Scientist: The binder covers a stretch of loops at the amino-terminal end of a pentapeptide repeat-containing protein from the Terrabacteria group. The target reads: MTKKLKDKDLRATDFRGAYLIAADMRNTDLRAVNFIGADLRDTDFSGANLSTSMYLTQMQINSAKGDVKTLLPSHIQRPSHWIN

The starting design is a nanobody: DVQLVESGGGLVQPGGSLRLSCAASGRTISTDAMGWFRQAPGKAREFVVAISSDGRTRDAVSLEGRFTISRDNAKNTVYLQINSLRPEDTAVYYCASDPSPFFSGGDADVLYDYWGQGTLVTVSS

Backbone model:
């Protein structure tokens, strides 16, 4: 049920509308990934590279988990609850 | 132990039609998102069509609507109907399952947890 994607190179993957609730995406390369409509609640992006992910919204990231190593697109502010 | 077993592949003429079957065992797939993928020789595996847990379907636009997925929950089976077959449709066809509890089912193969062994479709030239 929970997707186990830790450490994967997922660049340019099309995740439109994907069910990624509570997915383990630690240390993934997510550059150029399309996240339109994806459900990212509790998705763990710790150590992940989202720096050029496409169509990522602040609300999607606010619902997810991450850490100080998570790289975010320039239009996305790091949520305050990401304190590790 | 979850298994997906594809069948129905074979040699067909251009312009013909073919129906592939994907029988599941080890889990009930009635609420899974199900997908068909294909891999032609020397090519990357590509998305063909999917059906979400609620029955909505999505297909690859480049395939021009020639591919239709359907589900028979009584037989724990999904089907792929292929119409107007062309030589470029020659590929191994794979059935895949995404058991996520919400209306999922996407184009990306990494979203699917269970995969069949594939069935070969050859369209004569």
């Amino acid at each position: 049920m929970t997707k186990k994607l830790k450490d994967k190179d997922l660049r340019a993957t099309d995740f439109r509308g994907a069910y990624l609730i509570a997915a383990d995406m630690r240390n993934t390369d997510l550059r150029a990934v399309n996240f339109i409509g994806a459900d990212l609640r509790d998705t763990d992006f710790s150590g992940a590279n989202l720096s050029t992910s496409m169509y990522l919204t602040q609300m999607q990231i606010n619902s997810a988990k991450g850490d100080v190593k998570t790289l975010l697109p320039s239009h996305i502010q790091r949520p305050s609850h990401w304190i590790n | 132990d979850v298994q997906l077993v594809e069948s129905g592949g074979g040699l067909v003429q251009p312009g013909g039609s073919l129906r592939l079957s994907c029988a599941a065992s080890g889990r009930t797939i009635s609420t899974d998102a199900m997908g068909w993928f294909r891999q032609a020789p020397g090519k990357a595996r590509e998305f063909v069509v999917a059906i979400s847990s609620d029955g909505r379907t999505r297909d690859a636009v480049s395939l021009e609507g020639r591919f239709t997925i359907s589900r028979d929950n009584a037989k724990n089976t999904v089907y792929l109907q292929i119409n107007s077959l062309r030589p470029e449709d020659t590929a191994v066809y794979y059935c895949a399952s995404d058991p996520s509890p919400f209306f999922s089912g996407g184009d990306a193969d990494v979203l699917y947890d269970y995969w069949g062994q594939g069935t070969l479709v050859t369209v004569s030239s």

How do they meet?

Colleague: All structures and binding effects here are computed, not measured. Numbering runs straight along each chain, with no antibody scheme. The binder's CDR3 loop lies across the target's charged K3 and D14 and its more hydrophobic M1, L5, L10, F15, A18 and Y19.

Scientist: We begin with D98→W and D107→K. The binder's D98 forms a salt bridge with the target's K3, and D107 sits near the like-charged target D14. Do these swaps compromise predicted binding?

Colleague: Yes, they do, and the model cannot place the binder reliably. Losing the salt bridge may contribute, but the two effects can't be separated. The starting design remains the template, our best so far.

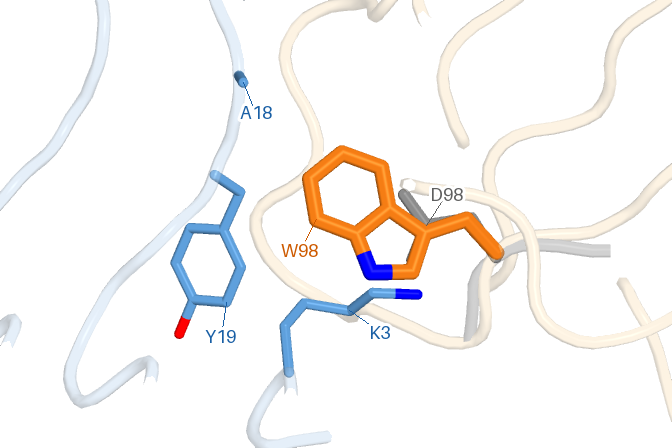
D98→W beside the target's K3, A18 and Y19, with the old side chain gray, the new one orange and target residues blue. Throughout, dashed lines are the polar contacts of just the one model drawn; some don't hold up in repeat predictions, and the text doesn't count them.

Scientist: Next come S104→Q, at a position with no stable target contact, and D107→Y, again facing the target's D14. Do they raise, lower or preserve predicted binding?

Colleague: They raise it greatly, and both enter the template. Q104 makes no lasting contact, while Y107 lies against the target's D14 and R16. The binder's P99 also gains contact with target M1, and F103 with target Y19. Trading charge repulsion for a broad ring plausibly helps, though this round doesn't isolate it.

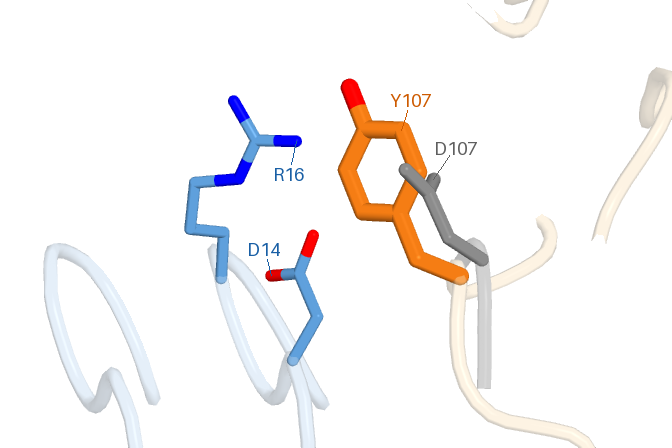
D107→Y with the target's D14 and R16.

Scientist: Take A108→G with L111→I. Both original residues rest on the target's F15, and L111 also touches target A18 and makes a backbone hydrogen bond to target K3. Is this predicted to be a better binder?

Colleague: No, a far worse one, with no dependable pose. Glycine drops a methyl group and loosens the backbone, while isoleucine branches closer to the backbone than leucine. Either could spoil the fit around F15.

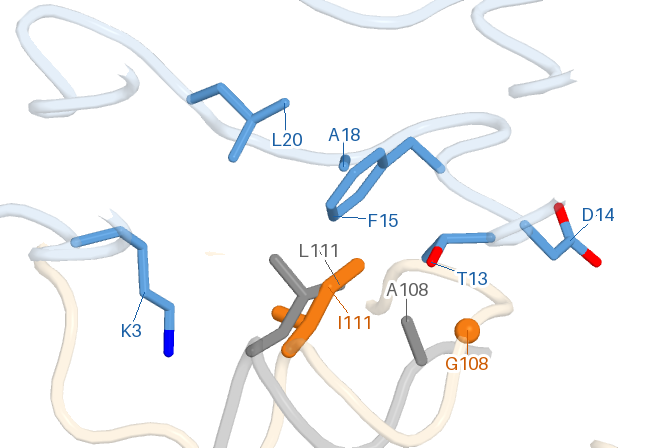
L111→I and A108→G near the target's K3, F15 and A18.

Scientist: Now L111→R, at that same spot, with Y114→F, where tyrosine only grazes the target's M1. Does the modelled binding suffer?

Colleague: Yes, severely, and the pose is again uncertain. I suspect the charged arginine on a hydrophobic patch more than the loss of a peripheral hydroxyl, but they come together.

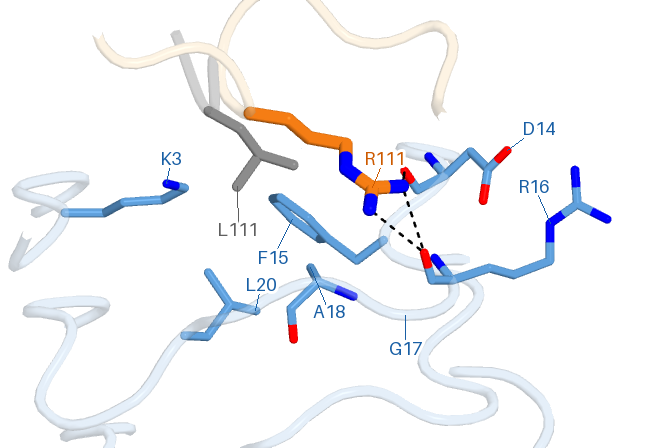
L111→R near the target's K3, F15, A18 and L20.

Scientist: What about P99→K and Y114→T? The proline rests on the target's M1, which the tyrosine brushes. Is predicted binding raised, lowered or preserved?

Colleague: Roughly preserved, so the template stays. K99 still lies against M1, perhaps using its hydrocarbon stem, and T114 has no consistent contact. Neither original ring seems essential.

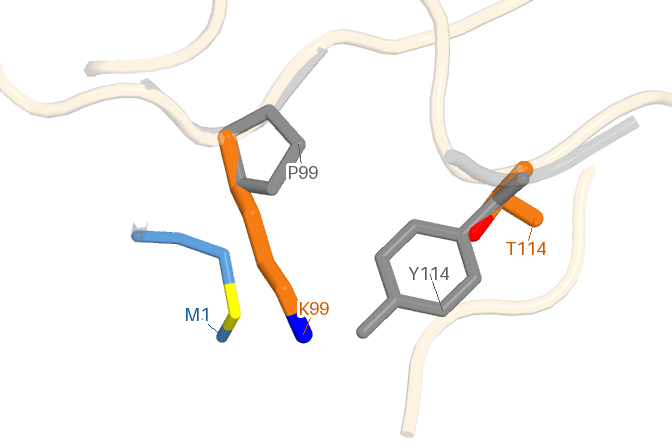
P99→K and Y114→T with the target's M1.

Scientist: This round pairs Q104→T, which replaces a residue without stable contacts, with Y107→D, which replaces the ring on the target's D14 and R16. Does the model see a better binder?

Colleague: No, a much worse one. T104 just brushes target G17, D107 puts its negative charge against D14, and the binder's F103 leaves target Y19. The binder's R58 gains a salt bridge to D14 but also nears the positive R16. Restored repulsion and the missing ring are likely causes.

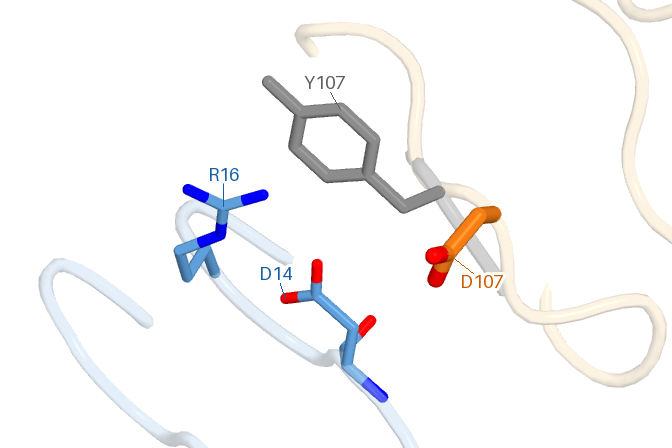
Y107→D with the target's D14 and R16.

Scientist: Consider D98→Y and Y107→S, at the salt bridge to target K3 and the ring on target D14 and R16. Do they compromise expected binding?

Colleague: Yes, heavily. Y98 lies against K3 and hydrogen-bonds to the backbone of target Y19, while S107 hardly reaches D14. The binder's R58 again approaches D14 and R16, but P99 and S100 lose their contacts. The new interactions apparently can't repay those losses.

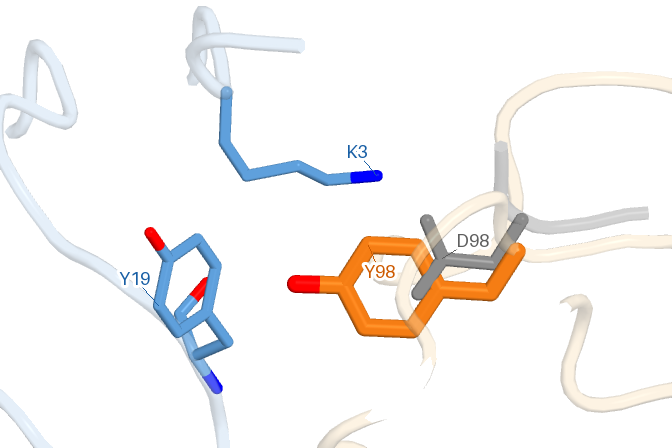
D98→Y with the target's K3 and Y19.

Scientist: And Y107→L alone, replacing the ring that spans the target's D14 and R16? Does predicted binding rise, fall or hold?

Colleague: It falls sharply. Leucine touches D14 but misses R16. This isolates position 107 and suggests that being uncharged isn't enough. Tyrosine's long, flat ring probably suits the flat end of an arginine.

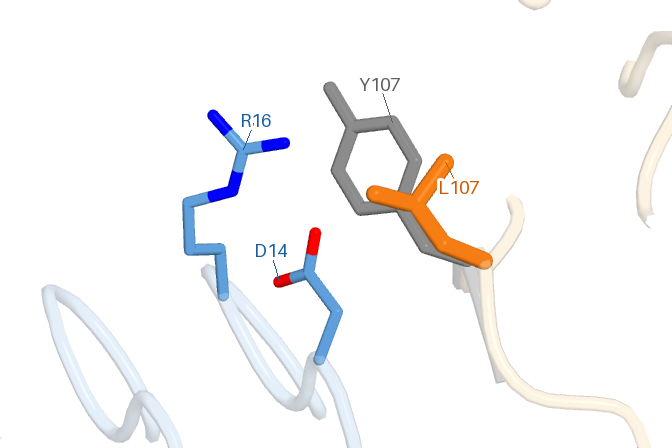
Y107→L with the target's D14 and R16.

Scientist: Next are F103→R and D113→N. F103 rests on the target's Y19, and in this template D113 only skims target M1 and K3. Do they make a better binder in the model?

Colleague: No, it's about the same, and neither is kept. R103 has no persistent contact, while N113 lies against M1 and hydrogen-bonds to K3. Either both changes matter little, or a gain offsets a loss.

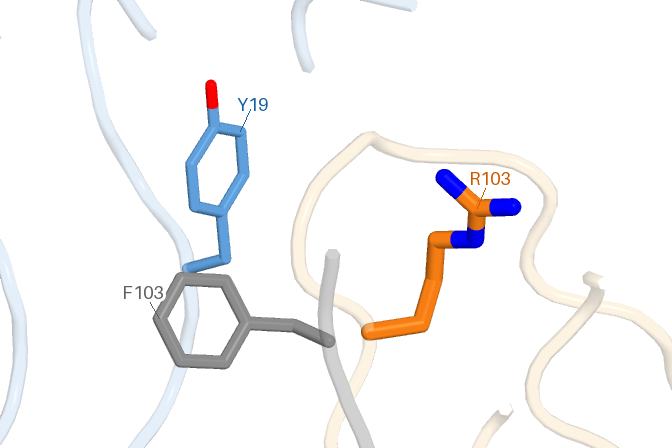
F103→R with the target's Y19.

Scientist: Then P101→R with L111→K. P101 sits on the target's Y19, and L111 on target F15 and A18, with its backbone bonded to K3. Is predicted binding compromised?

Colleague: Yes, badly, and no reliable pose emerges. A charge may again be unwelcome at 111, and removing proline may relax the loop. Both new residues could also be repelled by K3.

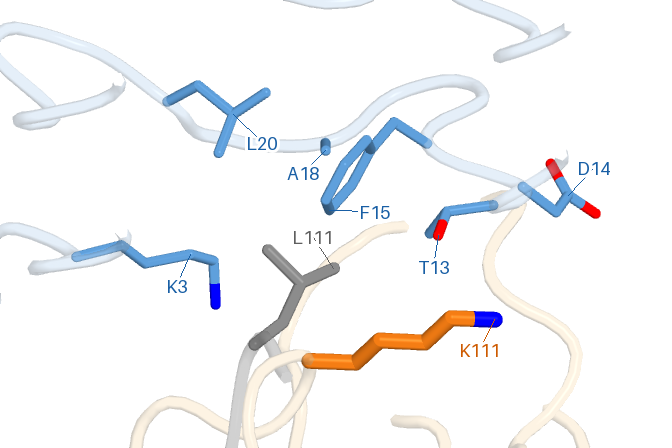
L111→K near the target's K3, F15, A18 and L20.

Scientist: How about S52→D, in CDR2 with no stable target contact, and F103→S, replacing a ring on the target's Y19? Do they raise, lower or preserve computed binding?

Colleague: They raise it, and both join the template. D52 still makes no lasting contact, and S103 only grazes Y19. The contacts don't explain the gain, and neither swap can be credited alone.

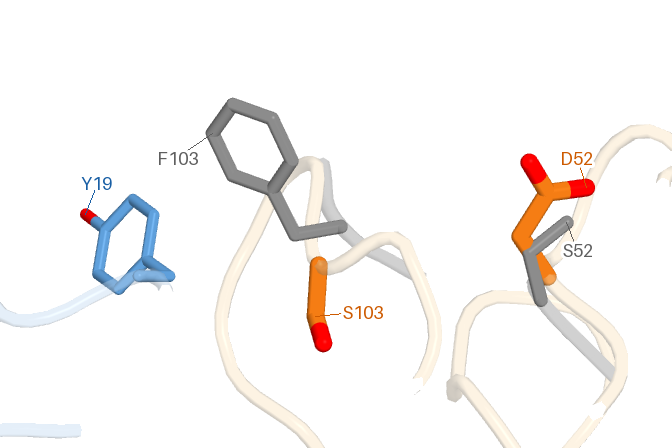
F103→S and S52→D, with the target's Y19.

Scientist: Now P99→A and V110→K. P99 touches the target's M1, and V110 nestles among target L5, L10 and F15. Is the result predicted to bind better?

Colleague: No, worse. A99 scarcely reaches M1, and K110 keeps only L10. The binder's Y114 picks up M1, but P101 loses target Y19. Since position 99 seemed tolerant earlier, lysine's poor fit in the hydrophobic cluster is the likelier cause.

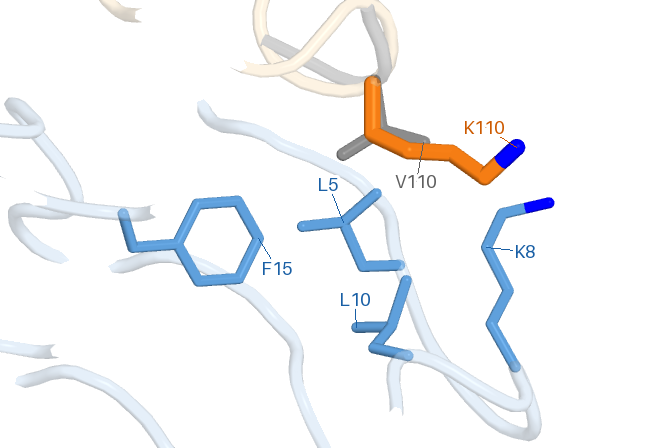
V110→K with the target's L5, K8, L10 and F15.

Scientist: Take P101→L, where proline rests on target Y19, and V110→Y, in that same target cluster of L5, L10 and F15. Do they compromise modelled binding?

Colleague: Yes, greatly. L101 makes only glancing contact with Y19. Y110 touches L5, L10 and the target's K8 but loses F15, as lysine did. A compact side chain may fit best there, though losing proline could also count.

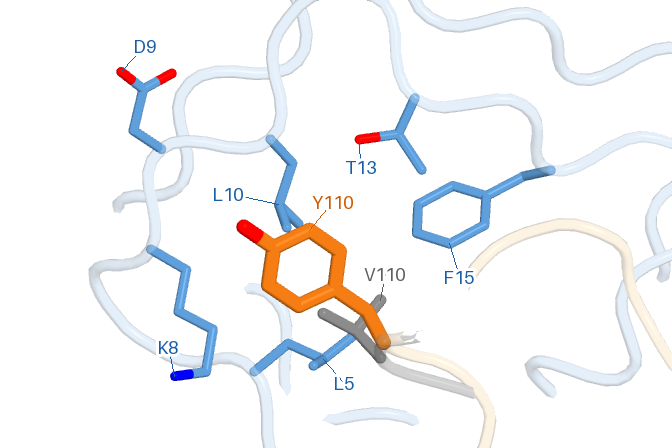
V110→Y with the target's L5, K8, L10 and F15.

Scientist: What of L111→Y alone? In this template the leucine contacts the target's F15, A18 and L20, and its backbone bonds to K3. Does predicted binding go up, go down or stay level?

Colleague: It goes far down. Yet tyrosine keeps those contacts, lies against K3 and target Y19, and hydrogen-bonds to Y19's backbone. The contacts don't account for the drop. Perhaps the site needs leucine's particular shape, which would fit the earlier swaps here too.

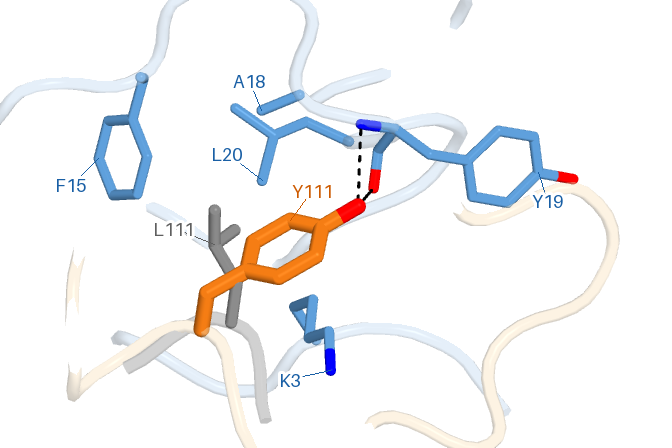
L111→Y with the target's K3, F15, A18, Y19 and L20.

Scientist: Here are F102→I, at a position now without stable contact, and Y107→N, replacing the ring on target D14 and R16. Do they give a better predicted binder?

Colleague: No, a much poorer one. I102 stays uninvolved, and N107 touches and hydrogen-bonds to D14 but misses R16. One hydrogen bond seems a poor substitute for covering both residues.

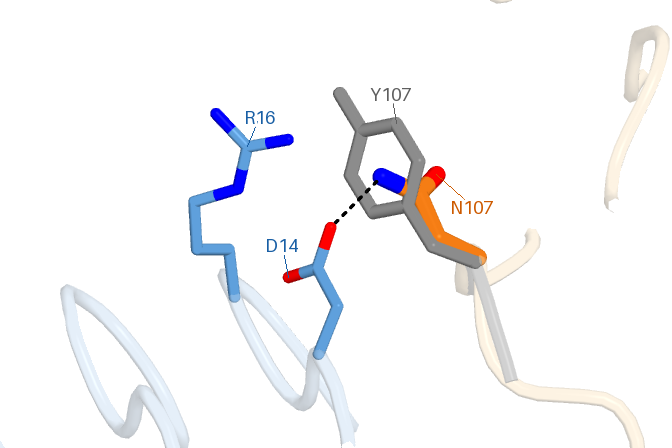
Y107→N with the target's D14 and R16.

Scientist: And Y107→E by itself, between the target's acidic D14 and basic R16? Does it compromise expected binding?

Colleague: Yes, by a large margin. Glutamate ends up near D14 without pairing with R16, and the binder's L111 loses target L20. Repulsion probably adds to the cost of losing the ring.

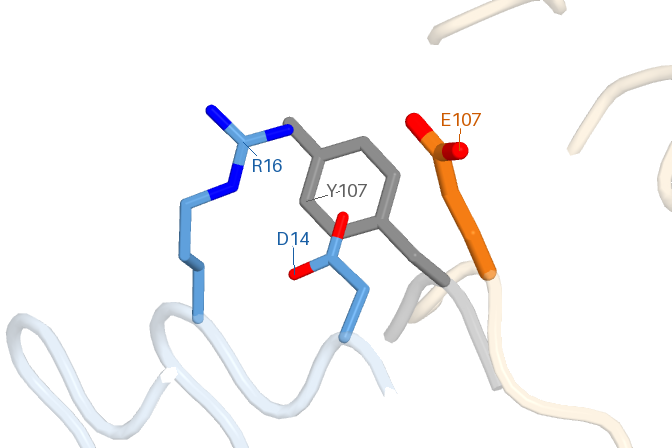
Y107→E with the target's D14 and R16.

Scientist: Next, D98→T and P101→V replace the salt bridge to target K3 and the proline on target Y19. Is predicted binding raised, lowered or preserved?

Colleague: Lowered. T98 hydrogen-bonds to K3, but V101 has no stable contact, and the binder's S100 loses its own bond to K3. A neutral partner may hold the lysine less well, although the proline swap could share the blame.

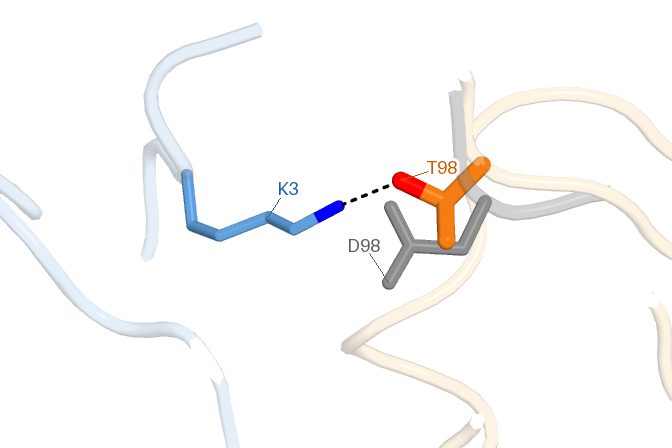
D98→T with the target's K3.

Scientist: Now D113→F. In the current template, this aspartate forms a salt bridge with the target's K3. Does the swap make a better binder in the model?

Colleague: Yes, it does, and it enters the template. F113 lies against the target's M1, and the binder's L111 trades its backbone bond to K3 for close packing with it. A ring suits methionine's nonpolar side chain, and with D98 already pairing with K3, a second acid may be dispensable.

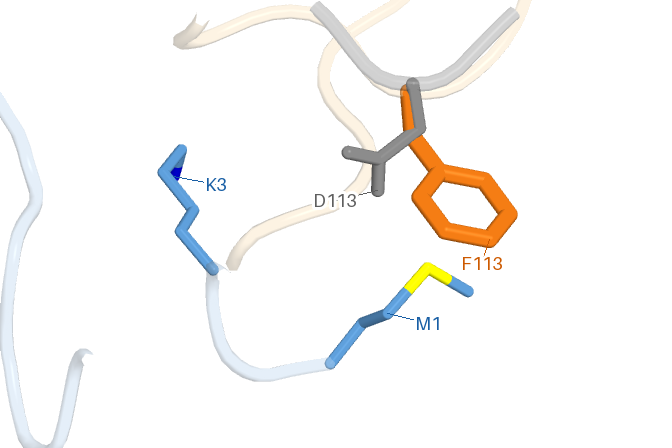
D113→F with the target's M1 and K3.

Scientist: Consider S100→T, where serine hydrogen-bonds to the target's K3 and rests on Y19. Does it compromise predicted binding?

Colleague: Yes, it does. Threonine keeps both interactions, so the contacts offer no explanation. Its extra methyl may crowd the site or shift the loop.

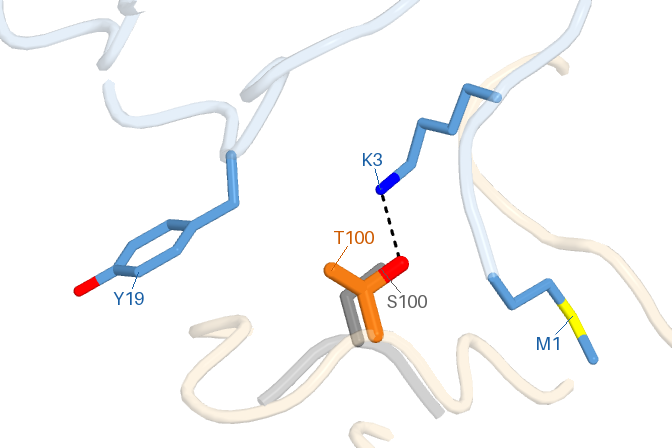
S100→T with the target's M1, K3 and Y19.

Scientist: Which design comes out best overall?

Colleague: The one carrying S52→D, F103→S, S104→Q, D107→Y and D113→F. It is predicted to bind far better than the start, with a confidently modelled interface. Its sequence is: DVQLVESGGGLVQPGGSLRLSCAASGRTISTDAMGWFRQAPGKAREFVVAIDSDGRTRDAVSLEGRFTISRDNAKNTVYLQINSLRPEDTAVYYCASDPSPFSQGGYADVLYFYWGQGTLVTVSS

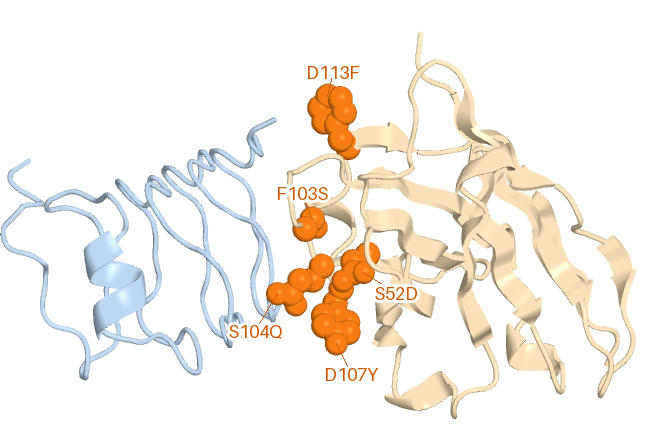
The whole final complex, with the target pale blue, the binder pale orange and side chains that differ from the start as orange spheres.

Scientist: So what does this target want from a binder?

Colleague: The predictions favor an interface carried by CDR3. Single swaps give the firmest preferences: tyrosine at 107 across the target's D14 and R16, leucine at 111 against its K3, F15, A18 and L20, phenylalanine at 113 on its M1, and serine at 100 bonding to its K3 beside Y19.

Paired swaps suggest keeping the acidic D98 for the target's K3, along with the small, nonpolar A108 and V110 around its F15. Positions 99, 103 and 114 look more tolerant.

The predictions disfavor acids facing the target's D14, smaller substitutes for the ring at 107, and charged or bulky side chains at 110 and 111, even when a swap adds contacts.